# Swapping side chains on a minibinder for a bacterial NAD(P)-binding protein

The target is a bacterial NAD(P)-binding domain-containing protein, possibly just one domain of the full chain.

Target sequence: MNIAIFGATGFSGKDILHEVLAQNHKVTILVRNISAITIQHPNLTILQGNVLNATDVAKALTNQDVVINSLGVGGKGDGKPTTFISDATKIIVEEMEKQKVPRLIAMSNIGAGNSVAFQPKLFTKFILPYFMKWLQVIIDDKNRMEPIIMQSSLQWIILRFPNITDKPAKKTISTSLDGECLKMSITNKDVASFMVKQITDDTFLRQAPSVSN

The starting design is a three-helix minibinder of 69 residues: SREIVEGYAEMMLDIFKNMNPKERAEVKAKAEDLLEKALADEENRDEEFIAFLQVLLELIDEQLAAEAQ

Backbone model:
Amino acid sequence: MNIAIFGATGFSGKDILHEVLAQNHKVTILVRNISAITIQHPNLTILQGNVLNATDVAKALTNQDVVINSLGVGGKGDGKPTTFISDATKIIVEEMEKQKVPRLIAMSNIGAGNSVAFQPKLFTKFILPYFMKWLQVIIDDKNRMEPIIMQSSLQWIILRFPNITDKPAKKTISTSLDGECLKMSITNKDVASFMVKQITDDTFLRQAPSVSN
Amino acid sequence: SREIVEGYAEMMLDIFKNMNPKERAEVKAKAEDLLEKALADEENRDEEFIAFLQVLLELIDEQLAAEAQ
């Protein structure tokens, strides 16, 4: 299939790119700096551009079947309020609708949307306000992003992850729509495997499961 | 649950280990203050939050004692 990936240079995006190529998909990525990509693959097309530029996004979406949105702010970012993820997502969704690119798989966070109720009070009362304000800034932007996707005409799937670790894959996945059986983290390789599975799996079509292990 | 409490307390200990002495004192003082307030809230006692703060403070004290050796 023809896959466009946004955020392919990020922590999760690199593993997602590797997994999509390993499954013999044709992949197009849009990156600010081509030198950030050292991988060479006959199925990989690298476009230089800015995800906040509609013309650049339109070029990346040419003849695509599926979009994977793994955009972030570079780890923790600078901790200041941002609309980058939601602004970029709005452009992506609008260009997908114009070009009739049907499917969007988007990375989000536990704490966005109705999953705010799934966060333990020890996390919301102590950890977030005193030690992880940067994460709340990202969740706030995801809360702008999710309605943009949900109100679209696309075959969208939103995957809400907890803390993403760089540990070896566990290969077992817990999914939850109601907060039951959530773990406090997920491995980056299992994030990548599960994101790529959504290319063809309709189980969570137009849903936003929380995903952990 | 106990698993959630211990998991988050261990995560916070890892963050604590990378702090300078001023930041460490502020973390410990804030955890002590919140524990005192949580124990005093007789109408809406949050037993999971209390357990988390108690485990965290125990881990912090063990870490500081180990570093003093």

The site centers on a helical, largely hydrophobic stretch of the target that presents L122, F123, F126, I127, Y130 and F131, bordered by loop residues such as P120, M132 and M184. All three binder helices touch it.

Every structure and outcome here comes from computation, with nothing measured at the bench. Each mutant is built on and compared with the running best, initially the starting design. Swaps always refer to binder residues.

## L53Y

Does L53Y improve, impair or maintain binding?

Prediction: It likely impairs binding.

L53 in helix 3 only grazes target F126. Tyrosine packs against that ring, and binder I15 reaches target M132, but binder M11 loses M132, M19 loses target F131, and K30 loses its hydrogen bond to target Y130. Accommodating the larger side chain may cost more than its contact earns.

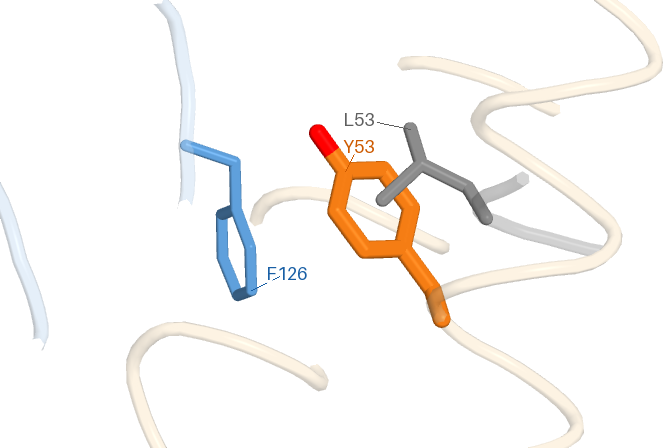
L53Y beside target F126, with the old side chain in gray, the new one in orange and the target in blue. Each close-up shows one of several predicted models, with close polar atoms joined by dashes; only those that persist from model to model count as bonds in the text.

## F52Y

How does the F52Y mutant bind compared with the running best?

Prediction: It is expected to bind more weakly.

F52 in helix 3 nestles against target L122, F126 and I127. With tyrosine, the binder cannot be placed reliably. The only addition is a hydroxyl, which may lack a hydrogen-bond partner among these greasy neighbors.

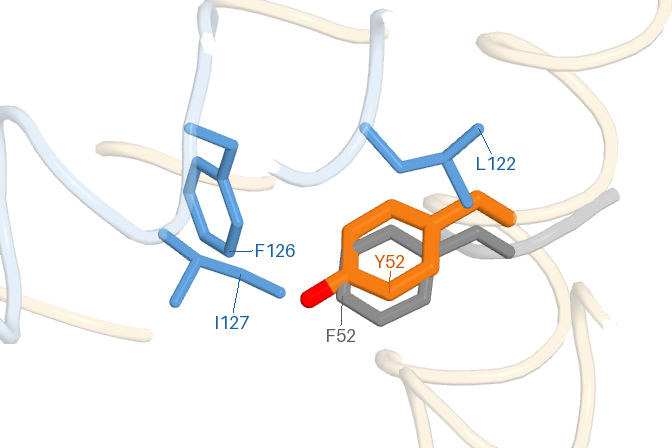
F52Y with target L122, F126 and I127.

## M12Y

Does M12Y damage binding?

Prediction: It does; modelled binding suffers badly.

M12 in helix 1 lies against target I127 and F131, and the mutant has no dependable bound position. Methionine can bend to fit between side chains, whereas a rigid ring with a polar tip may not.

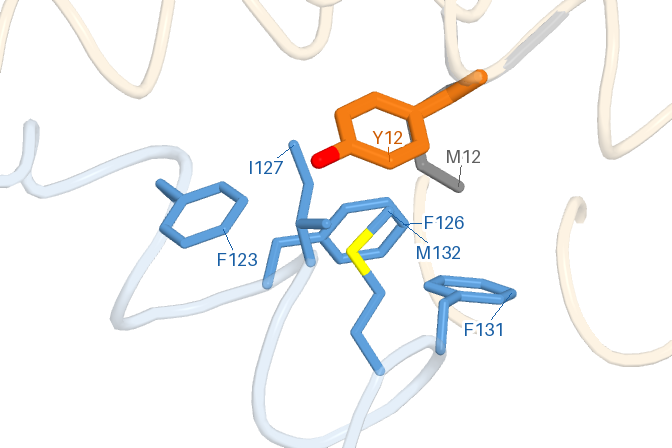
M12Y overlaid on the earlier pose, near target I127, F131 and M132.

## K30Y

Is it fair to say that K30Y outperforms the running best?

Prediction: No, it is predicted to underperform by a wide margin.

K30 in helix 2 both rests against target Y130 and hydrogen-bonds to it. Tyrosine probably cannot mimic that flexible stalk and charged tip, though the mutant's placement is too uncertain to tell.

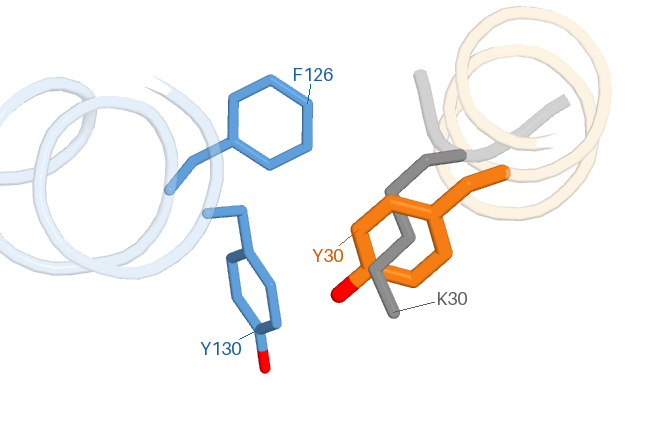
K30Y with target F126 and Y130.

## V5I/Y8Q

Does binding drop with V5I/Y8Q?

Prediction: Yes, computed binding drops sharply.

In helix 1, V5 just brushes target L122, while Y8 spans target P120, L122, F123, I127 and M184. No convincing complex emerges for the mutant. Trading that broad ring for polar glutamine is the likelier cause, but neither swap is tested alone.

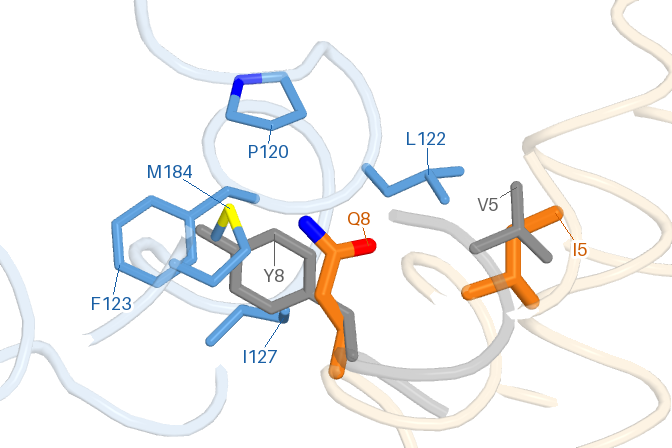
V5I/Y8Q with target P120, L122, F123, I127 and M184.

## K30W

Is K30W likely to improve, impair or maintain binding?

Prediction: It likely impairs binding severely.

Tryptophan removes the amine that lysine offers target Y130, and the binder's position becomes uncertain. Together with K30Y, this suggests that a bulky ring is a poor substitute for a slender hydrogen-bond donor here.

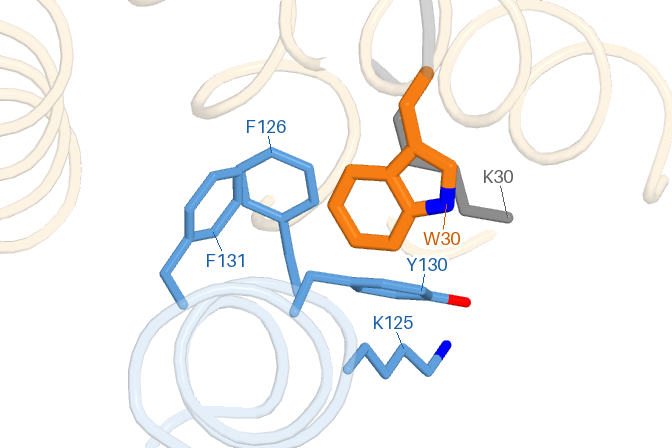
K30W overlaid on the earlier pose, near target K125, F126, Y130 and F131.

## Y8V/M12P

How does Y8V/M12P compare with the running best?

Prediction: It is expected to bind far more weakly.

The mutant yields no trustworthy pose, and either swap could be responsible. Valine is probably too short to cover Y8's patch. Proline removes the methionine that meets target I127 and F131 and, lacking a backbone NH, may disrupt helix 1.

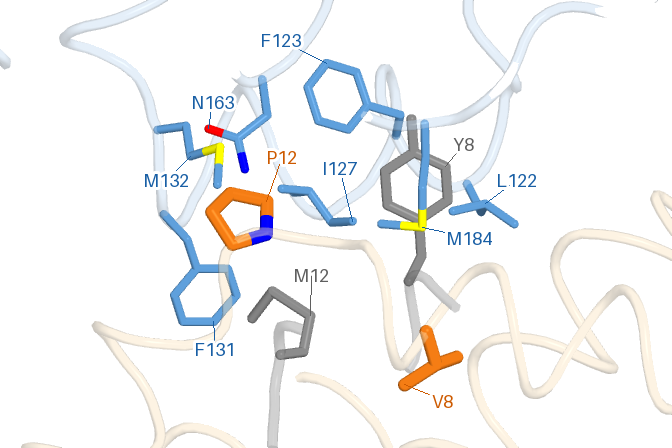
Y8V/M12P overlaid on the earlier pose, near target F123, I127, F131 and M184.

## M12R

Does M12R harm binding?

Prediction: It does; predicted binding suffers greatly.

Arginine is long and flexible like methionine, but brings a charge to a position facing target I127 and F131. Burying that charge is presumably costly, although there is no reliable complex to inspect.

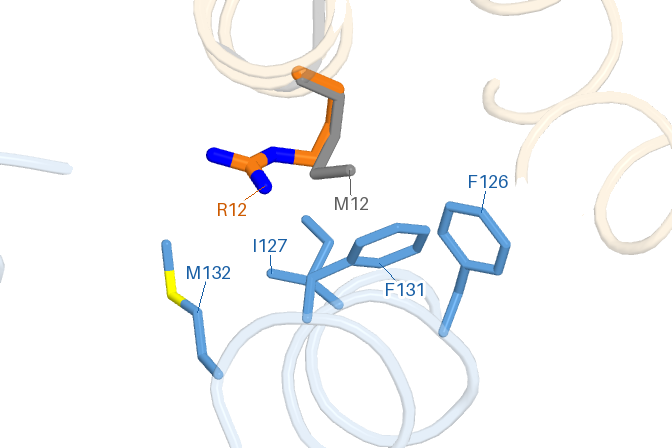
M12R overlaid on the earlier pose, near target F126, I127, F131 and M132.

## V5F

Does V5F outperform the running best?

Prediction: No, it is expected to underperform.

V5 sits at the fringe of target L122. Phenylalanine offers more hydrophobic surface, yet leaves the binder's placement in doubt. There may be no good way to seat a ring here.

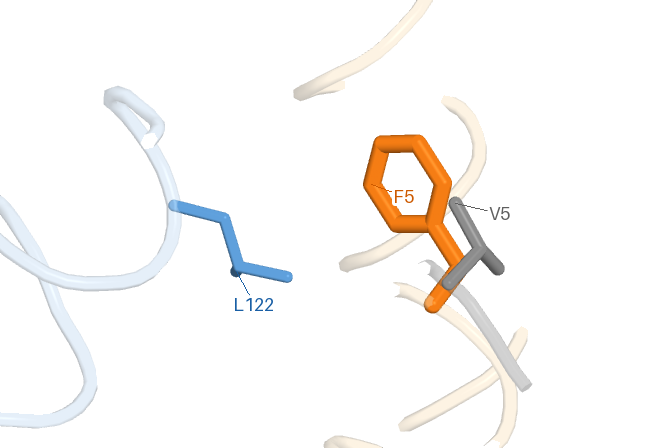
V5F beside target L122.

## M12K/L34G

Does binding fall with M12K/L34G?

Prediction: Yes, modelled binding falls steeply.

Lysine introduces a charge where M12 meets target I127 and F131. Glycine deletes the side chain that L34 sets against target F126 and may loosen helix 2. The resulting pose is unreliable, and the two effects cannot be separated.

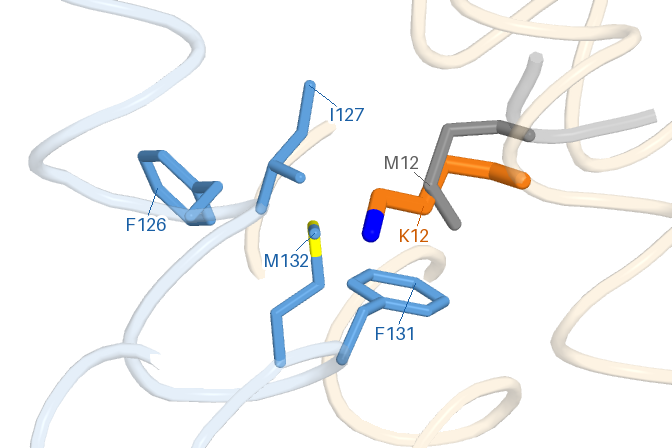
The M12K swap with target F126, I127, F131 and M132.

## V5L

Does V5L strengthen, weaken or preserve binding?

Prediction: It likely weakens binding.

Leucine, like valine, only skims target L122. Elsewhere, binder M11 trades target I127 for F123 and I15 gains target M132, while Y8 loses L122 and M19 loses target F131. As with V5F, extra bulk may disturb how helix 1 sits.

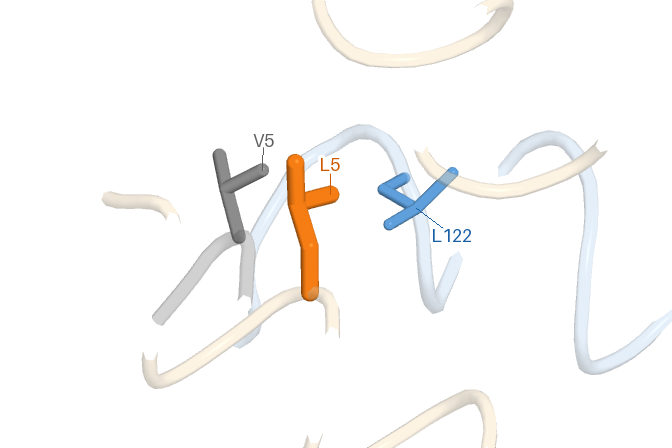
V5L beside target L122.

## K30F/E48F

Does K30F/E48F damage binding?

Prediction: It does; computed binding suffers heavily.

Rings replace two charged residues: K30, which hydrogen-bonds to target Y130, and E48 in helix 3, which leans on target L122. No credible pose results. This fits the other aromatic swaps at position 30, though E48F may contribute too.

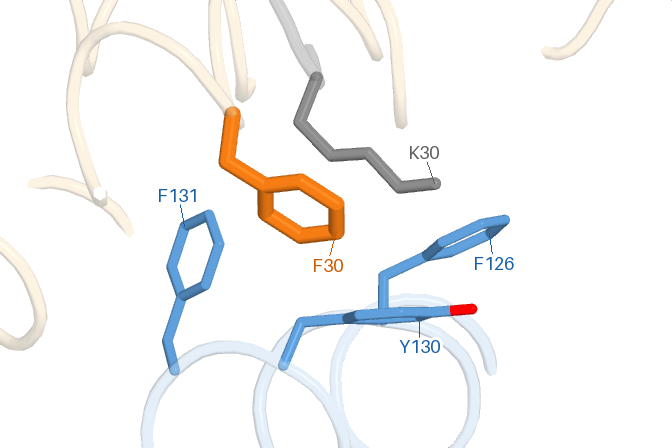
The K30F swap with target F126, Y130 and F131.

## Y8F

Is it fair to say that Y8F beats the running best?

Prediction: Yes, it is predicted to outperform the starting design and becomes the running best.

Without its hydroxyl, the ring keeps target P120, F123, I127 and M184 but leaves L122, and the binder shifts. Binder M11 trades I127 for target F123 and N163, M12 trades I127 for target M132, and M19 leaves target F131. The ring alone seems sufficient for this hydrophobic patch, and the gain may come from the new seating.

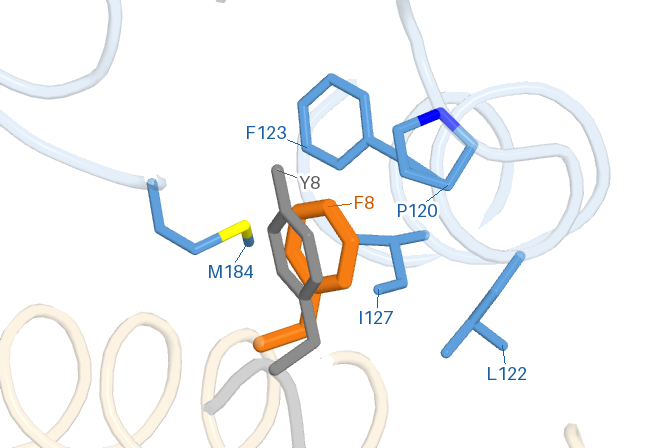
Y8F with target P120, L122, F123, I127 and M184.

## E48M

Does binding drop when E48M is added?

Prediction: Yes, predicted binding drops a long way.

E48 rests against target L122, whereas methionine finds no lasting partner. The binder moves: I4 and F8 lose target P120, and M11 loses target F123. New contacts from binder M12 to target I127, and from I15 and M19 to target F131, apparently fail to compensate.

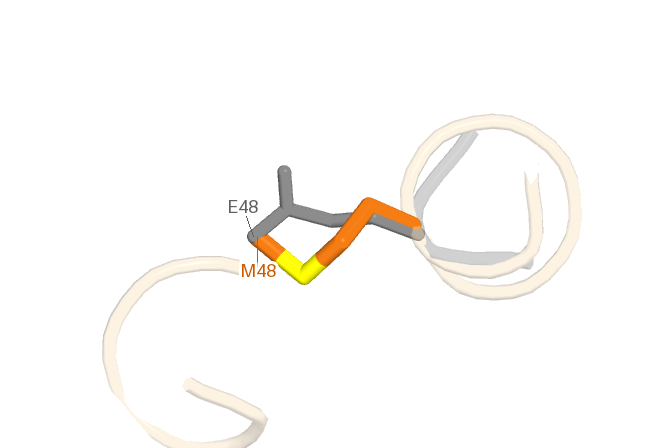
E48M with the old binder overlaid on the new pose and no target residue close enough to draw.

## E48R

Does E48R improve, impair or maintain binding?

Prediction: It likely impairs binding greatly.

Arginine also fails to hold target L122. The binder again shifts and loses the same contacts with target P120 and F123, though M12, V27 and K30 gain target I127, F131 and Y130, respectively. Since neutral and positive replacements both fare badly, glutamate's negative charge may help set the binder's orientation.

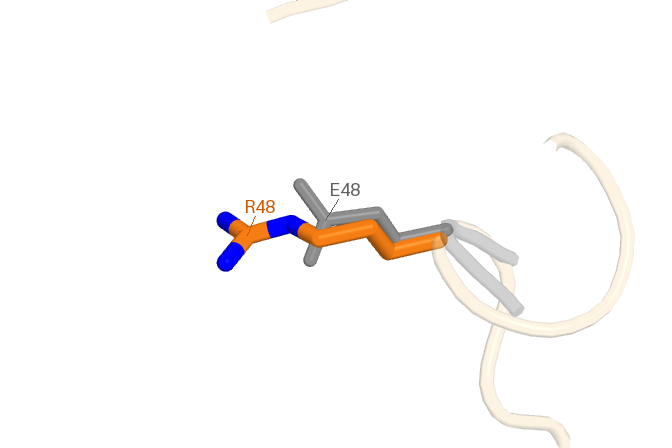
E48R with the old binder overlaid on the new pose and no target residue within drawing range.

## F49N

How does the F49N mutant bind compared with the running best?

Prediction: It is expected to bind more tightly, and F49N is carried forward alongside Y8F.

In the Y8F design, F49 in helix 3 touches target L122, F126 and Y130. Asparagine keeps only F126. Binder L34 and F52 now reach that ring as D46 leaves it, and K30 gains a hydrogen bond to the backbone of target Y130. A smaller side chain may let its neighbors settle closer.

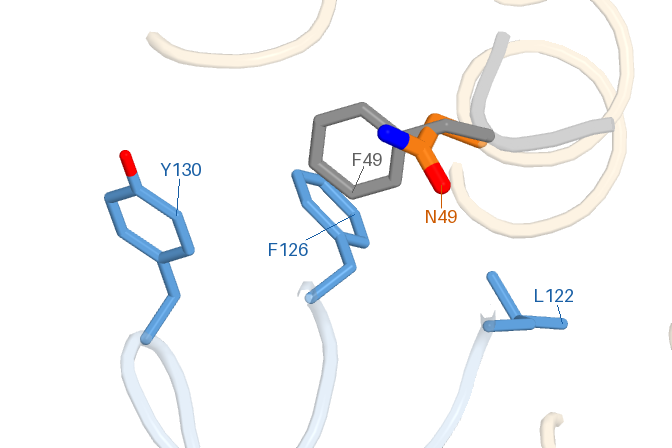
F49N with target L122, F126 and Y130.

## F8Y/R45Y

Does F8Y/R45Y harm binding?

Prediction: It doesn't; modelled binding improves, and both swaps join F49N in the running best.

The restored Y8 touches target P120, F123, I127 and M184, just as F8 does. Loop position 45 makes no consistent target contact as either arginine or tyrosine. Binder I4 loses M184, and E48 loses target L122. These contacts don't explain the gain, and neither swap can be credited alone.

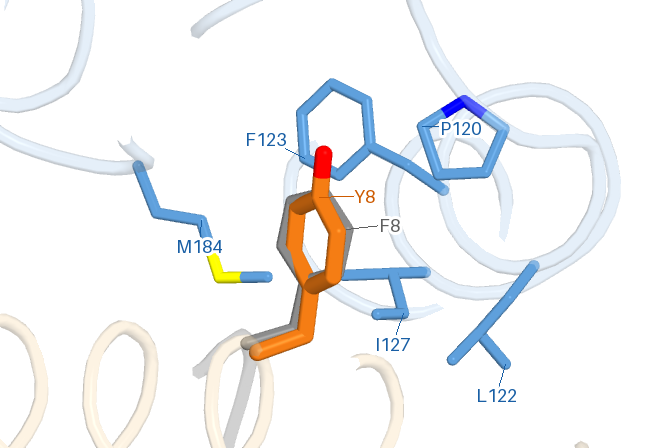
The F8Y swap with target P120, L122, F123, I127 and M184.

## V55E

Does binding fall with V55E?

Prediction: No, computed binding holds about steady, and the running best stays unchanged.

Neither valine nor glutamate at this helix 3 position keeps a contact with the target, which probably explains why a charge is tolerated.

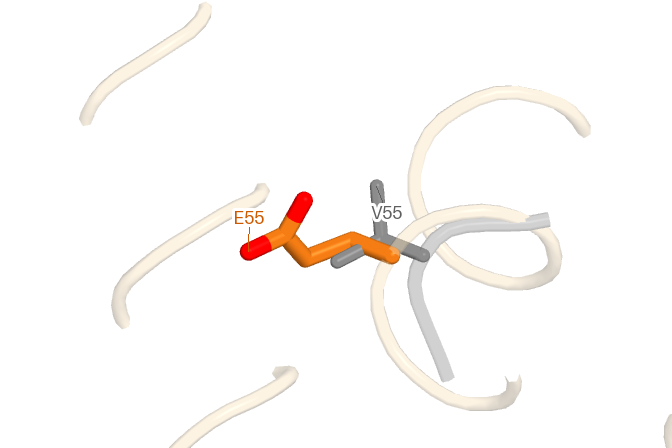
V55E, with no target residue near enough to draw.

## The R45Y/F49N design

The best design overall is: SREIVEGYAEMMLDIFKNMNPKERAEVKAKAEDLLEKALADEENYDEENIAFLQVLLELIDEQLAAEAQ

With position 8 back to tyrosine, it differs from the start only by R45Y/F49N. It is predicted to bind far better than the starting design, through a confidently modelled interface.

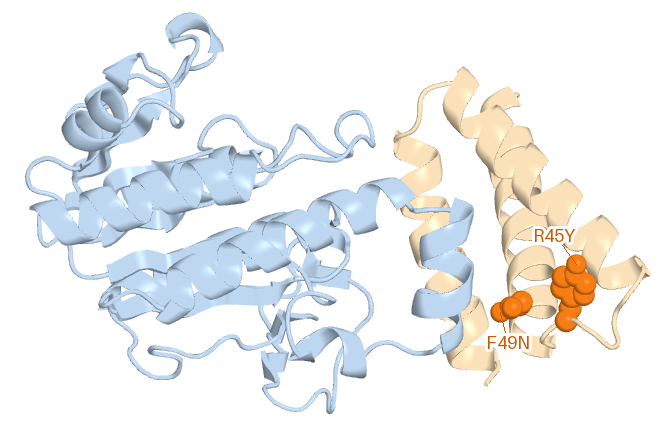
The whole final complex, with the target in pale blue, the binder in pale orange and the R45Y/F49N side chains as orange spheres.

## What this target wants from a binder

On helix 1, the predictions favor an aromatic ring at position 8, tyrosine or phenylalanine, covering target P120, F123, I127 and M184. They also favor flexible, nonpolar methionine at 12, which ends up against target F131 and M132. Binder I4 adds packing at P120, while M11 and I15 reach target M132 and N163.

In the best design, binder F52 spans target L122, F126, I127 and F131, and the nonpolar V27, A31, L34 and L53 gather around that last ring. Polar contacts complete the interface: binder K30 hydrogen-bonds to the backbone of target Y130, and E23 forms a salt bridge with target K76. The predictions prefer compact asparagine to phenylalanine at 49, and glutamate to methionine or arginine at 48, even though E48 ends up without a steady target contact.

They disfavor rings at 30, tyrosine or a positive charge at 12, tyrosine at 52 or 53, and extra bulk at 5. Hydrophobic as this site is, the predictions favor side chains that leave their neighbors room to pack over ones that simply add greasy surface.